# Fitting a nanobody to a UBX domain-containing protein

An arginine projects from a helix of our target, a UBX domain-containing protein from Methanomicrobia, and the starting nanobody surrounds it with side chains. Structures here are computed, and every shift in binding is a prediction that no measurement has confirmed.

Target: MGLSDQNLKESKNYRIMIDSEGIGHIRILRRINLRTLMEIFKDLYMELKKNPEKSPHMRIYVSPSIYEEMSDNMKYFHEFAVSCMDGTFELIIIS

Starting nanobody: QVQLQESGGGLVQPGGSLRLSCAASGSISSFRYIGWYRQAPGKQREQVATIFYGGKIEYADSVKGRFTISRDNAKNTVYLQMNSLKPEDTAVYYCNAFRKEGRRDIEESWGQGTQVTVSS

The predicted pose of the binder on its target:
Amino acid sequence: MGLSDQNLKESKNYRIMIDSEGIGHIRILRRINLRTLMEIFKDLYMELKKNPEKSPHMRIYVSPSIYEEMSDNMKYFHEFAVSCMDGTFELIIIS
Amino acid sequence: QVQLQESGGGLVQPGGSLRLSCAASGSISSFRYIGWYRQAPGKQREQVATIFYGGKIEYADSVKGRFTISRDNAKNTVYLQMNSLKPEDTAVYYCNAFRKEGRRDIEESWGQGTQVTVSS
Repeated sequence: MGLSDQNLKESKNYRIMIDSEGIGHIRILRRINLRTLMEIFKDLYMELKKNPEKSPHMRIYVSPSIYEEMSDNMKYFHEFAVSCMDGTFELIIIS
Repeated sequence: QVQLQESGGGLVQPGGSLRLSCAASGSISSFRYIGWYRQAPGKQREQVATIFYGGKIEYADSVKGRFTISRDNAKNTVYLQMNSLKPEDTAVYYCNAFRKEGRRDIEESWGQGTQVTVSS
């Protein structure tokens, strides 16, 4: 599986990529369950960790409506991800 | 690295029951999630049941009401009670776990799988 400016995984529900600066991006396109969120995080973290010169850095993007649909699961996931990454994880709500 | 070993699979008639066990070589009380996936021939691996840190549980829609996941922290073991089994439950069942290892480290573990066959 390649790592450059390309999608690591794509489905109708989400997209994962690593950009040319080595930042991981998770775009949530439709509602997904908590286990899938955790798997996306784990897969991306393991890929980012392969670069020993950078600490893993991630951003997750979600619309307000999908955030509301996933409410408790998104809050749980956000707290978990922040606890793993010491401030190099960002949740971005896009209108 | 934590090792996971499944047991309890086998051949069963439709409507029957099985109980799967997943024994971990280390403490399971701090796992961020631990649970079960399954993979039938020619199909993608799919979630069956997962326990998250703090006690939240998720089931796949296809098993709700028939399967129950539980854990025994003292024995470092997670169980999957499978009732009212159907031929479509035939698959290799994998135990899977995810935990935080120290500062900024994470660890995913998979068992080798146990075969469940529901003959029709």

Numbering is sequential along each chain, not an antibody scheme. Substituted residues are the nanobody's, and the residues they touch are the target's. Each step is made on, and compared with, the best design so far.

1. What comes of Thr50 to Ile, Phe52 to Glu, Ile106 to Thr and Glu108 to Asp? Thr50 hydrogen-bonds to that arginine, Arg35; Phe52 lies against Leu34 and Arg35; Ile106 touches Lys42, Tyr45 and Met46; Glu108 pairs with Lys42. The modelled interaction gets much weaker, with no reliable pose. Making two hydrophobic contacts polar may contribute.

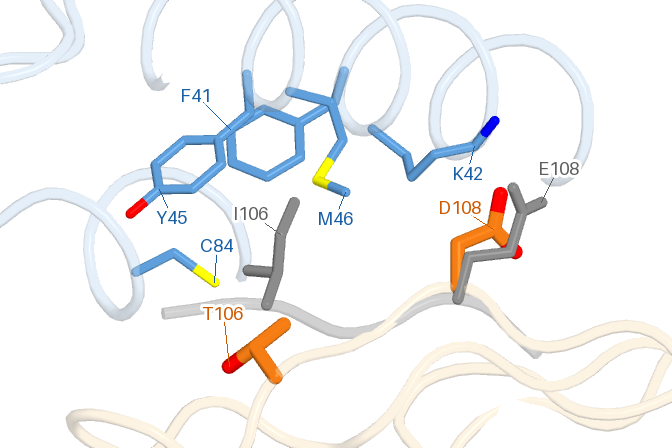
Ile106 to Thr and Glu108 to Asp overlaid on the earlier pose near Lys42 and Tyr45, with old side chains gray, new ones orange and the target blue. These views use one predicted model apiece and draw its polar contacts as dashes; only those that persist from model to model count as bonds in the text.

2. How about Arg32 to Leu, Glu58 to Asp, Lys100 to Phe and Arg104 to Gly? The originals contact Phe80, the Leu34 and Arg35 backbone, Ser83 and Asp86, respectively. The modelled interaction weakens sharply, and placement becomes uncertain. Glycine cannot keep the Asp86 salt bridge, one of several possible causes.

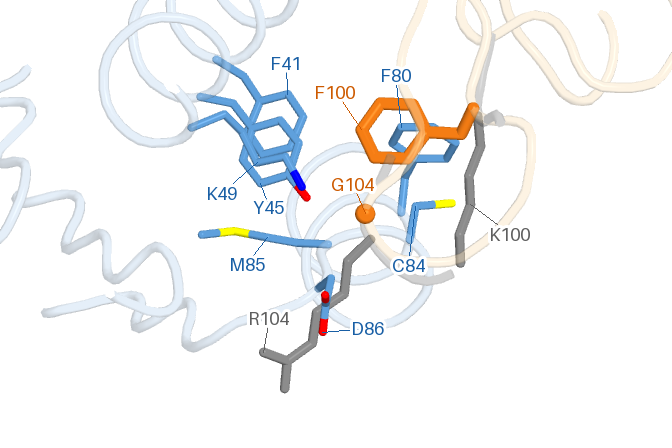
Arg104 to Gly and Lys100 to Phe near Tyr45, Cys84 and Asp86.

3. What does Glu58 to Ser do alone? This CDR2 glutamate rests on Asn33 and Leu34 and hydrogen-bonds to the backbone of Leu34 and Arg35. The modelled interaction gets weaker, without a dependable pose. Exposed backbone NH groups at a helix's start suit a carboxylate, and serine probably cannot reach them.

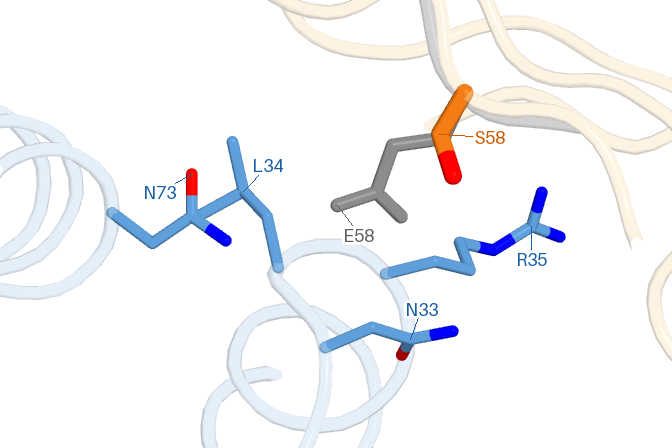
Glu58 to Ser overlaid on the earlier pose beside Asn33, Leu34 and Arg35.

4. What follows from Arg32 to Pro in CDR1? The arginine leans on Phe80. The modelled interaction holds about level, so Arg32 stays. Proline keeps that contact and adds a backbone hydrogen bond to Tyr76, suggesting that the charge is dispensable.

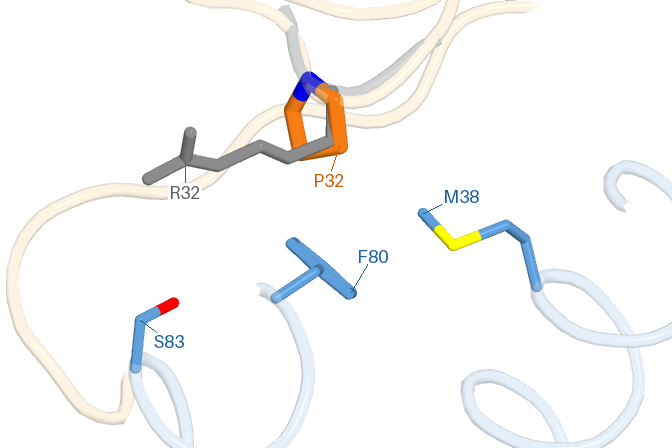
Arg32 to Pro near Met38, Phe80 and Ser83.

5. And Tyr33 to His next door? The tyrosine sits against Arg35 and Met38. Here the modelled interaction weakens, and no clear pose emerges. A smaller, more polar ring probably covers these long side chains less well.

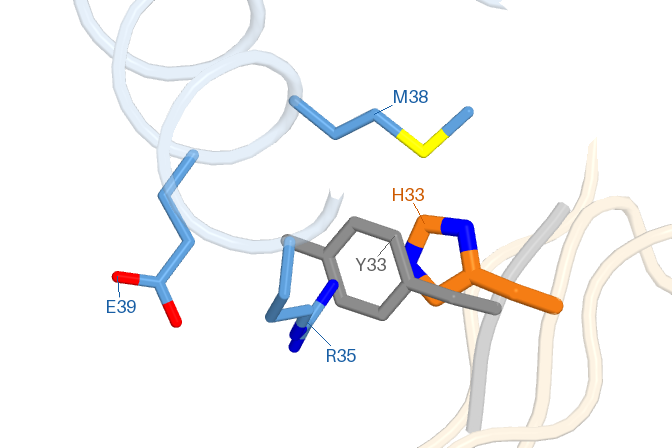
Tyr33 to His beside Arg35, Met38 and Glu39.

6. What about Tyr33 to Asp with Thr50 to Glu? Both originals contact Arg35. The modelled interaction becomes far weaker, with no trustworthy pose. Acids might seem natural partners for arginine, but these remove a ring and may crowd negative charge near the target's Glu39.

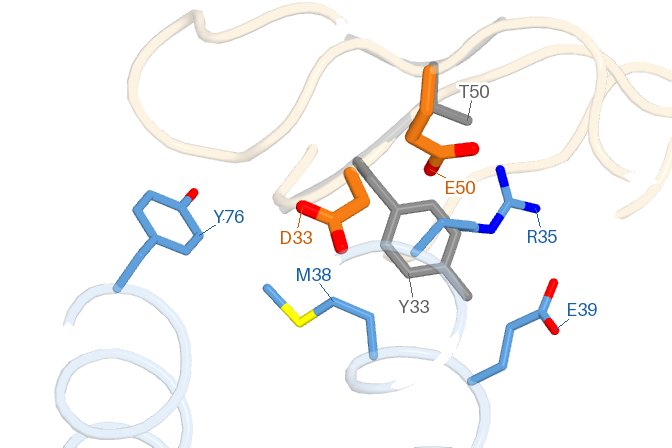
Tyr33 to Asp and Thr50 to Glu overlaid on the earlier pose near Arg35 and Glu39.

7. How do Tyr53 to Ser and Lys56 to Ile fare in CDR2? Tyr53 binds Tyr76 through its backbone, while Lys56 touches Leu34 and hydrogen-bonds to Asn73. The modelled interaction gets stronger, and both are kept. Ser53 adds a side-chain hydrogen bond to Tyr76, and Ile56 nestles against Leu34 and Tyr76. Either could explain the gain.

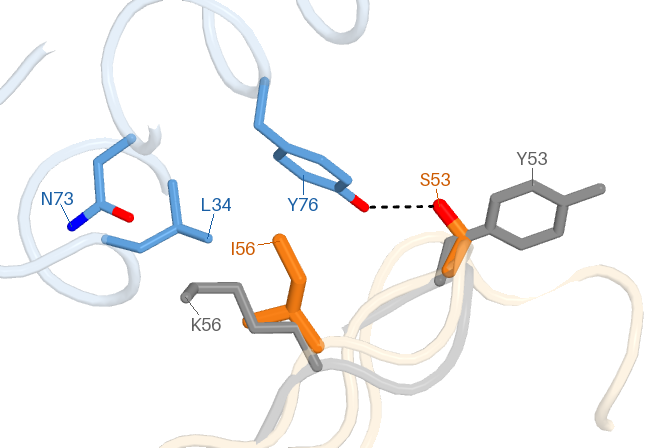
Lys56 to Ile and Tyr53 to Ser near Leu34, Asn73 and Tyr76.

8. What happens with Tyr33 to Ile, Phe52 to Val, Asp105 to Glu and Glu108 to Trp? The rings cover Arg35 and Met38, and the acids pair with Lys49 and Lys42, respectively. The modelled interaction is much weaker, its pose unresolved. Shrinking both rings may strip too much packing.

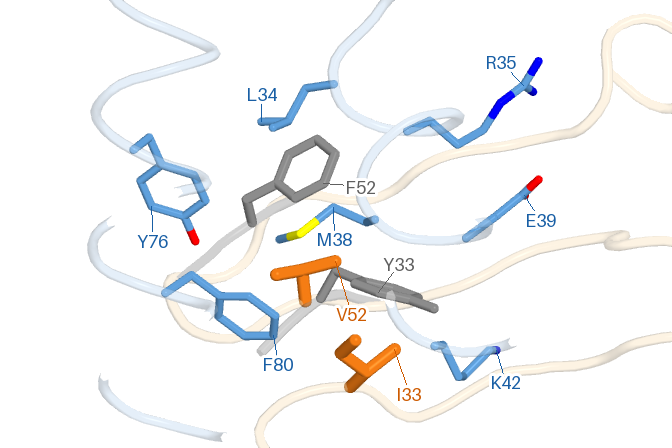
Phe52 to Val and Tyr33 to Ile near Leu34, Arg35 and Met38.

9. What of Glu108 to Thr alone? This CDR3 glutamate forms a salt bridge with Lys42 but also lies near the like-charged Glu39. The modelled interaction gets far weaker, and no convincing pose is found. In this design, the bridge apparently outweighs any repulsion.

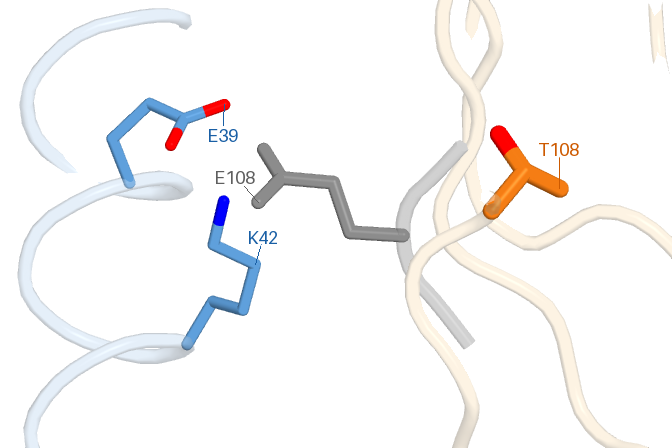
Glu108 to Thr beside Glu39 and Lys42.

10. Where does Phe98 to Leu lead? The CDR3 ring touches Lys42, Phe80 and Cys84. The modelled interaction strengthens, and leucine is carried forward. It retains the Lys42 and Phe80 contacts, while the nanobody's Arg104 gains a salt bridge to Asp86. Less bulk may let the loop settle better.

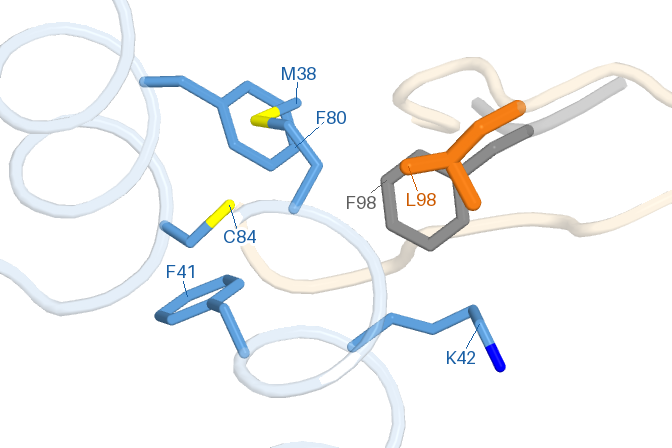
Phe98 to Leu among Lys42, Phe80 and Cys84.

11. Does Phe31 to Leu matter? This CDR1 residue has no lasting target contact. The modelled interaction gets weaker. Leucine makes none either, so direct contacts don't explain it. The nanobody's Gln47 loses hydrogen bonds to the target's Asn33 and Thr36, hinting at an indirect shift.

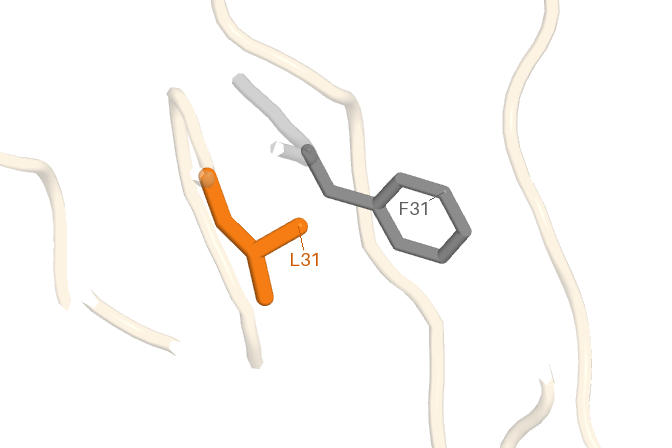
Phe31 to Leu, with no target residue close enough to draw.

12. What results from Tyr33 to Trp, Leu98 to Phe, Arg103 to His and Asp105 to Ile? Tyr33 covers Arg35 and Met38, Leu98 touches Lys42 and Phe80, Arg103 grazes Asp86, and Asp105 pairs with Lys49. The modelled interaction weakens greatly. The nanobody docks differently, with Trp33 over Phe41, Tyr45 and their neighbours, Phe98 on Tyr45 and Cys84, and His103 and Ile105 disengaged. The larger rings may not fit the original arrangement.

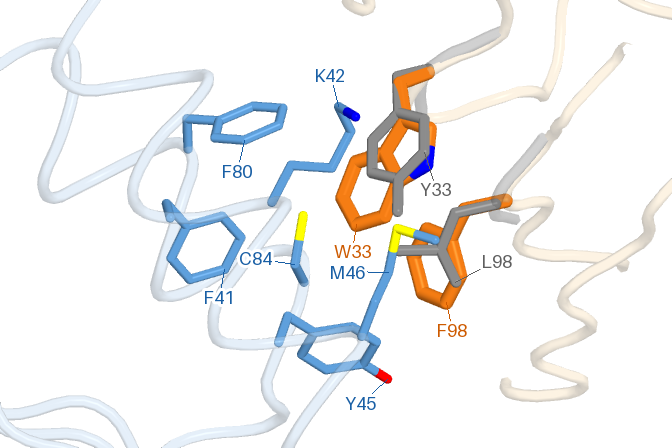
Tyr33 to Trp and Leu98 to Phe near Phe41, Tyr45 and Phe80, with the old binder overlaid on the new pose.

13. How about Arg32 to Val, Lys100 to Leu, Glu101 to Thr and Ile106 to Leu? Arg32 contacts Tyr76 and Phe80, Lys100 binds Ser83, Glu101 has no steady partner, and Ile106 touches Lys42, Tyr45 and Met46. The modelled interaction grows stronger, and all four stay. Val32 keeps Phe80, Leu100 brushes Cys84, Thr101 remains free, and Leu106 additionally reaches Phe41 and Cys84. Fuller hydrophobic packing is a plausible cause, though no substitution is isolated.

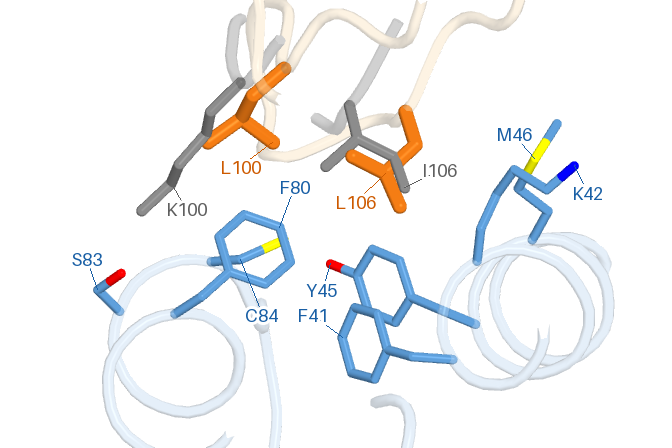
Ile106 to Leu and Lys100 to Leu near Phe41, Tyr45 and Cys84.

14. What do Leu106 to Phe and Glu108 to Asp bring? Leu106 fills the patch around Phe41, and Glu108 pairs with Lys42. The modelled interaction is essentially unchanged, so neither is adopted. Phe106 trades Cys84 for Phe80 and Asp108 keeps the bridge, so both roles seem preserved.

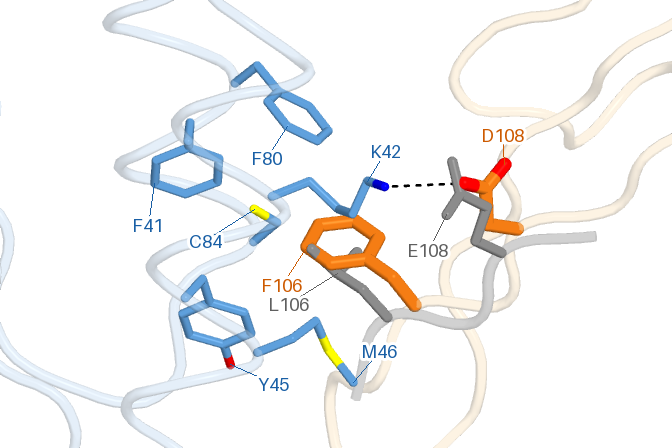
Leu106 to Phe and Glu108 to Asp near Phe41, Lys42 and Phe80.

15. What does Glu108 to Thr do in this design? The glutamate still bridges to Lys42. The modelled interaction stays about the same, and Glu108 remains. Threonine only skims Lys42, while the nanobody gains contacts with the target's Arg35, Met46 and Lys49. Given step 9, the substitutions kept since may have reduced reliance on this bridge.

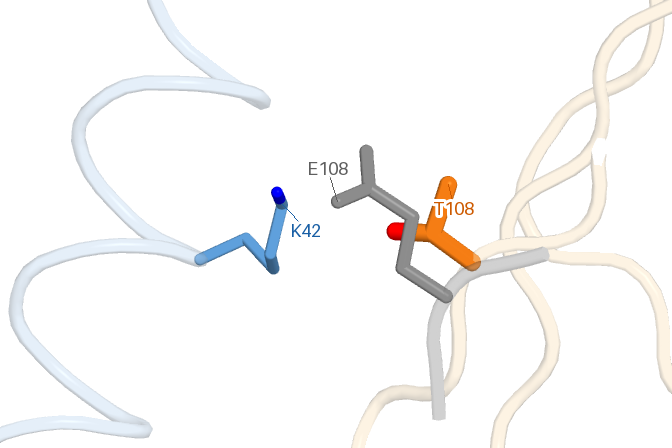
Glu108 to Thr beside Lys42.

16. And Leu98 to Phe, Leu100 to Glu, Arg103 to Ser and Asp105 to Asn? Leu98 touches Lys42, Leu100 brushes Cys84, and the other two bind Lys49. The modelled interaction gets much weaker. Phe98 keeps Lys42, Glu100 makes only glancing contacts, Ser103 disengages, and Asn105 holds Lys49 by a neutral hydrogen bond. Undoing step 10 and loosening the hold on Lys49 may both contribute.

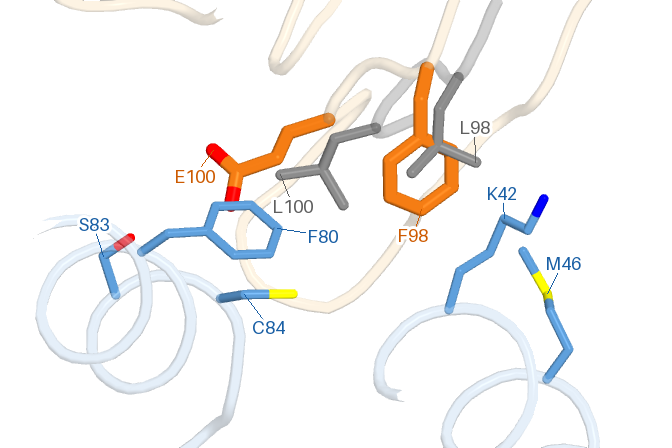
Leu98 to Phe and Leu100 to Glu near Lys42, Phe80 and Ser83.

17. What comes of Thr50 to Leu and Phe52 to Leu? Thr50 hydrogen-bonds to Arg35, and Phe52 spans Leu34, Arg35, Met38 and Tyr76. The modelled interaction weakens. Leu50 presses against Arg35 and Met38 but cannot make the hydrogen bond, and Leu52 loses Arg35. The arginine probably prefers a polar partner at 50.

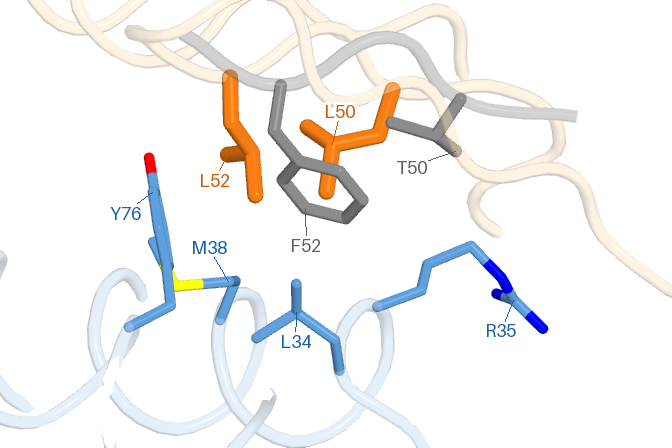
Phe52 to Leu and Thr50 to Leu near Leu34, Arg35 and Met38.

18. What about Phe52 to Ile, Ser53 to Ala, Leu100 to Arg and Asp105 to Gly? Phe52 spans Leu34, Arg35, Met38 and Tyr76, Ser53 binds Tyr76, Leu100 brushes Cys84, and Asp105 pairs with Lys49. The modelled interaction hardly moves, and none is kept. Ile52 preserves the packing, Ala53 retains only the backbone bond, and Gly105 loses the bridge. New hydrogen bonds, including Arg100's to Ser83, may compensate.

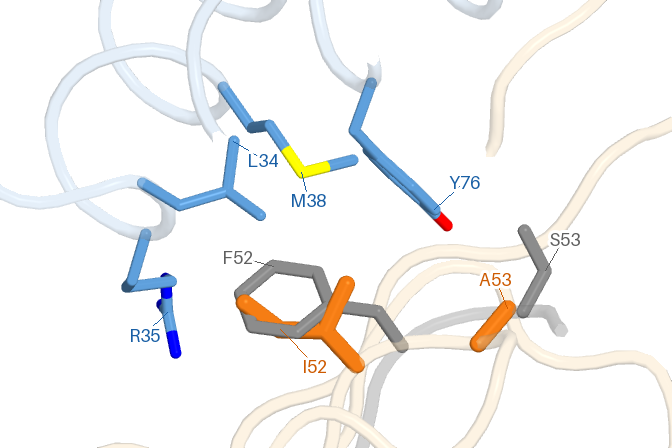
Phe52 to Ile and Ser53 to Ala near Leu34, Met38 and Tyr76.

The best design overall combines steps 7, 10 and 13. Its modelled interaction is much stronger than the start's, and its predicted interface is confident.

Final nanobody: QVQLQESGGGLVQPGGSLRLSCAASGSISSFVYIGWYRQAPGKQREQVATIFSGGIIEYADSVKGRFTISRDNAKNTVYLQMNSLKPEDTAVYYCNALRLTGRRDLEESWGQGTQVTVSS

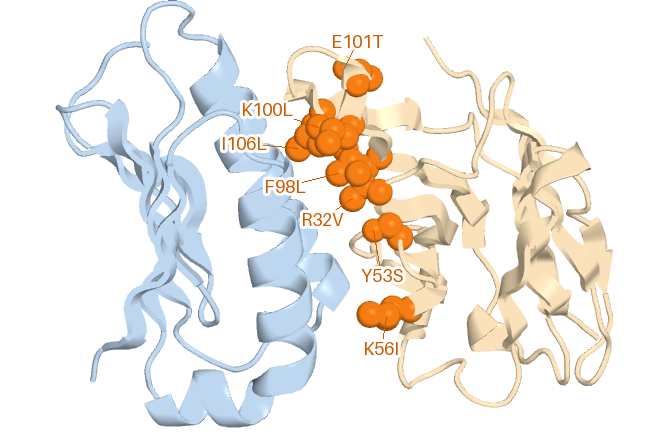
The final complex, target pale blue and nanobody pale orange, with changed side chains as orange spheres.

What does this target want? Around its Arg35, the predictions favor a nanobody with Tyr33 for packing, Thr50 and Asn96 for hydrogen bonds, and Glu58 reaching the helix backbone, supported by framework residues Tyr37 and Gln47. For the target's Leu34 and Tyr76, they favor hydrophobic side chains at 52 and 56 beside a small residue at 53.

In CDR3, they favor leucine at 98, leucine or perhaps phenylalanine at 106 against the target's Phe41, Tyr45 and Met46, and Arg104 near its Asp86. Acids at 105 and 108 complement the target's Lys49 and Lys42, though their value seems to depend on context. They disfavor replacing Tyr33, shortening Glu58, restoring Phe98 or giving up Thr50, and caution that even Phe31, with no steady contact, can matter.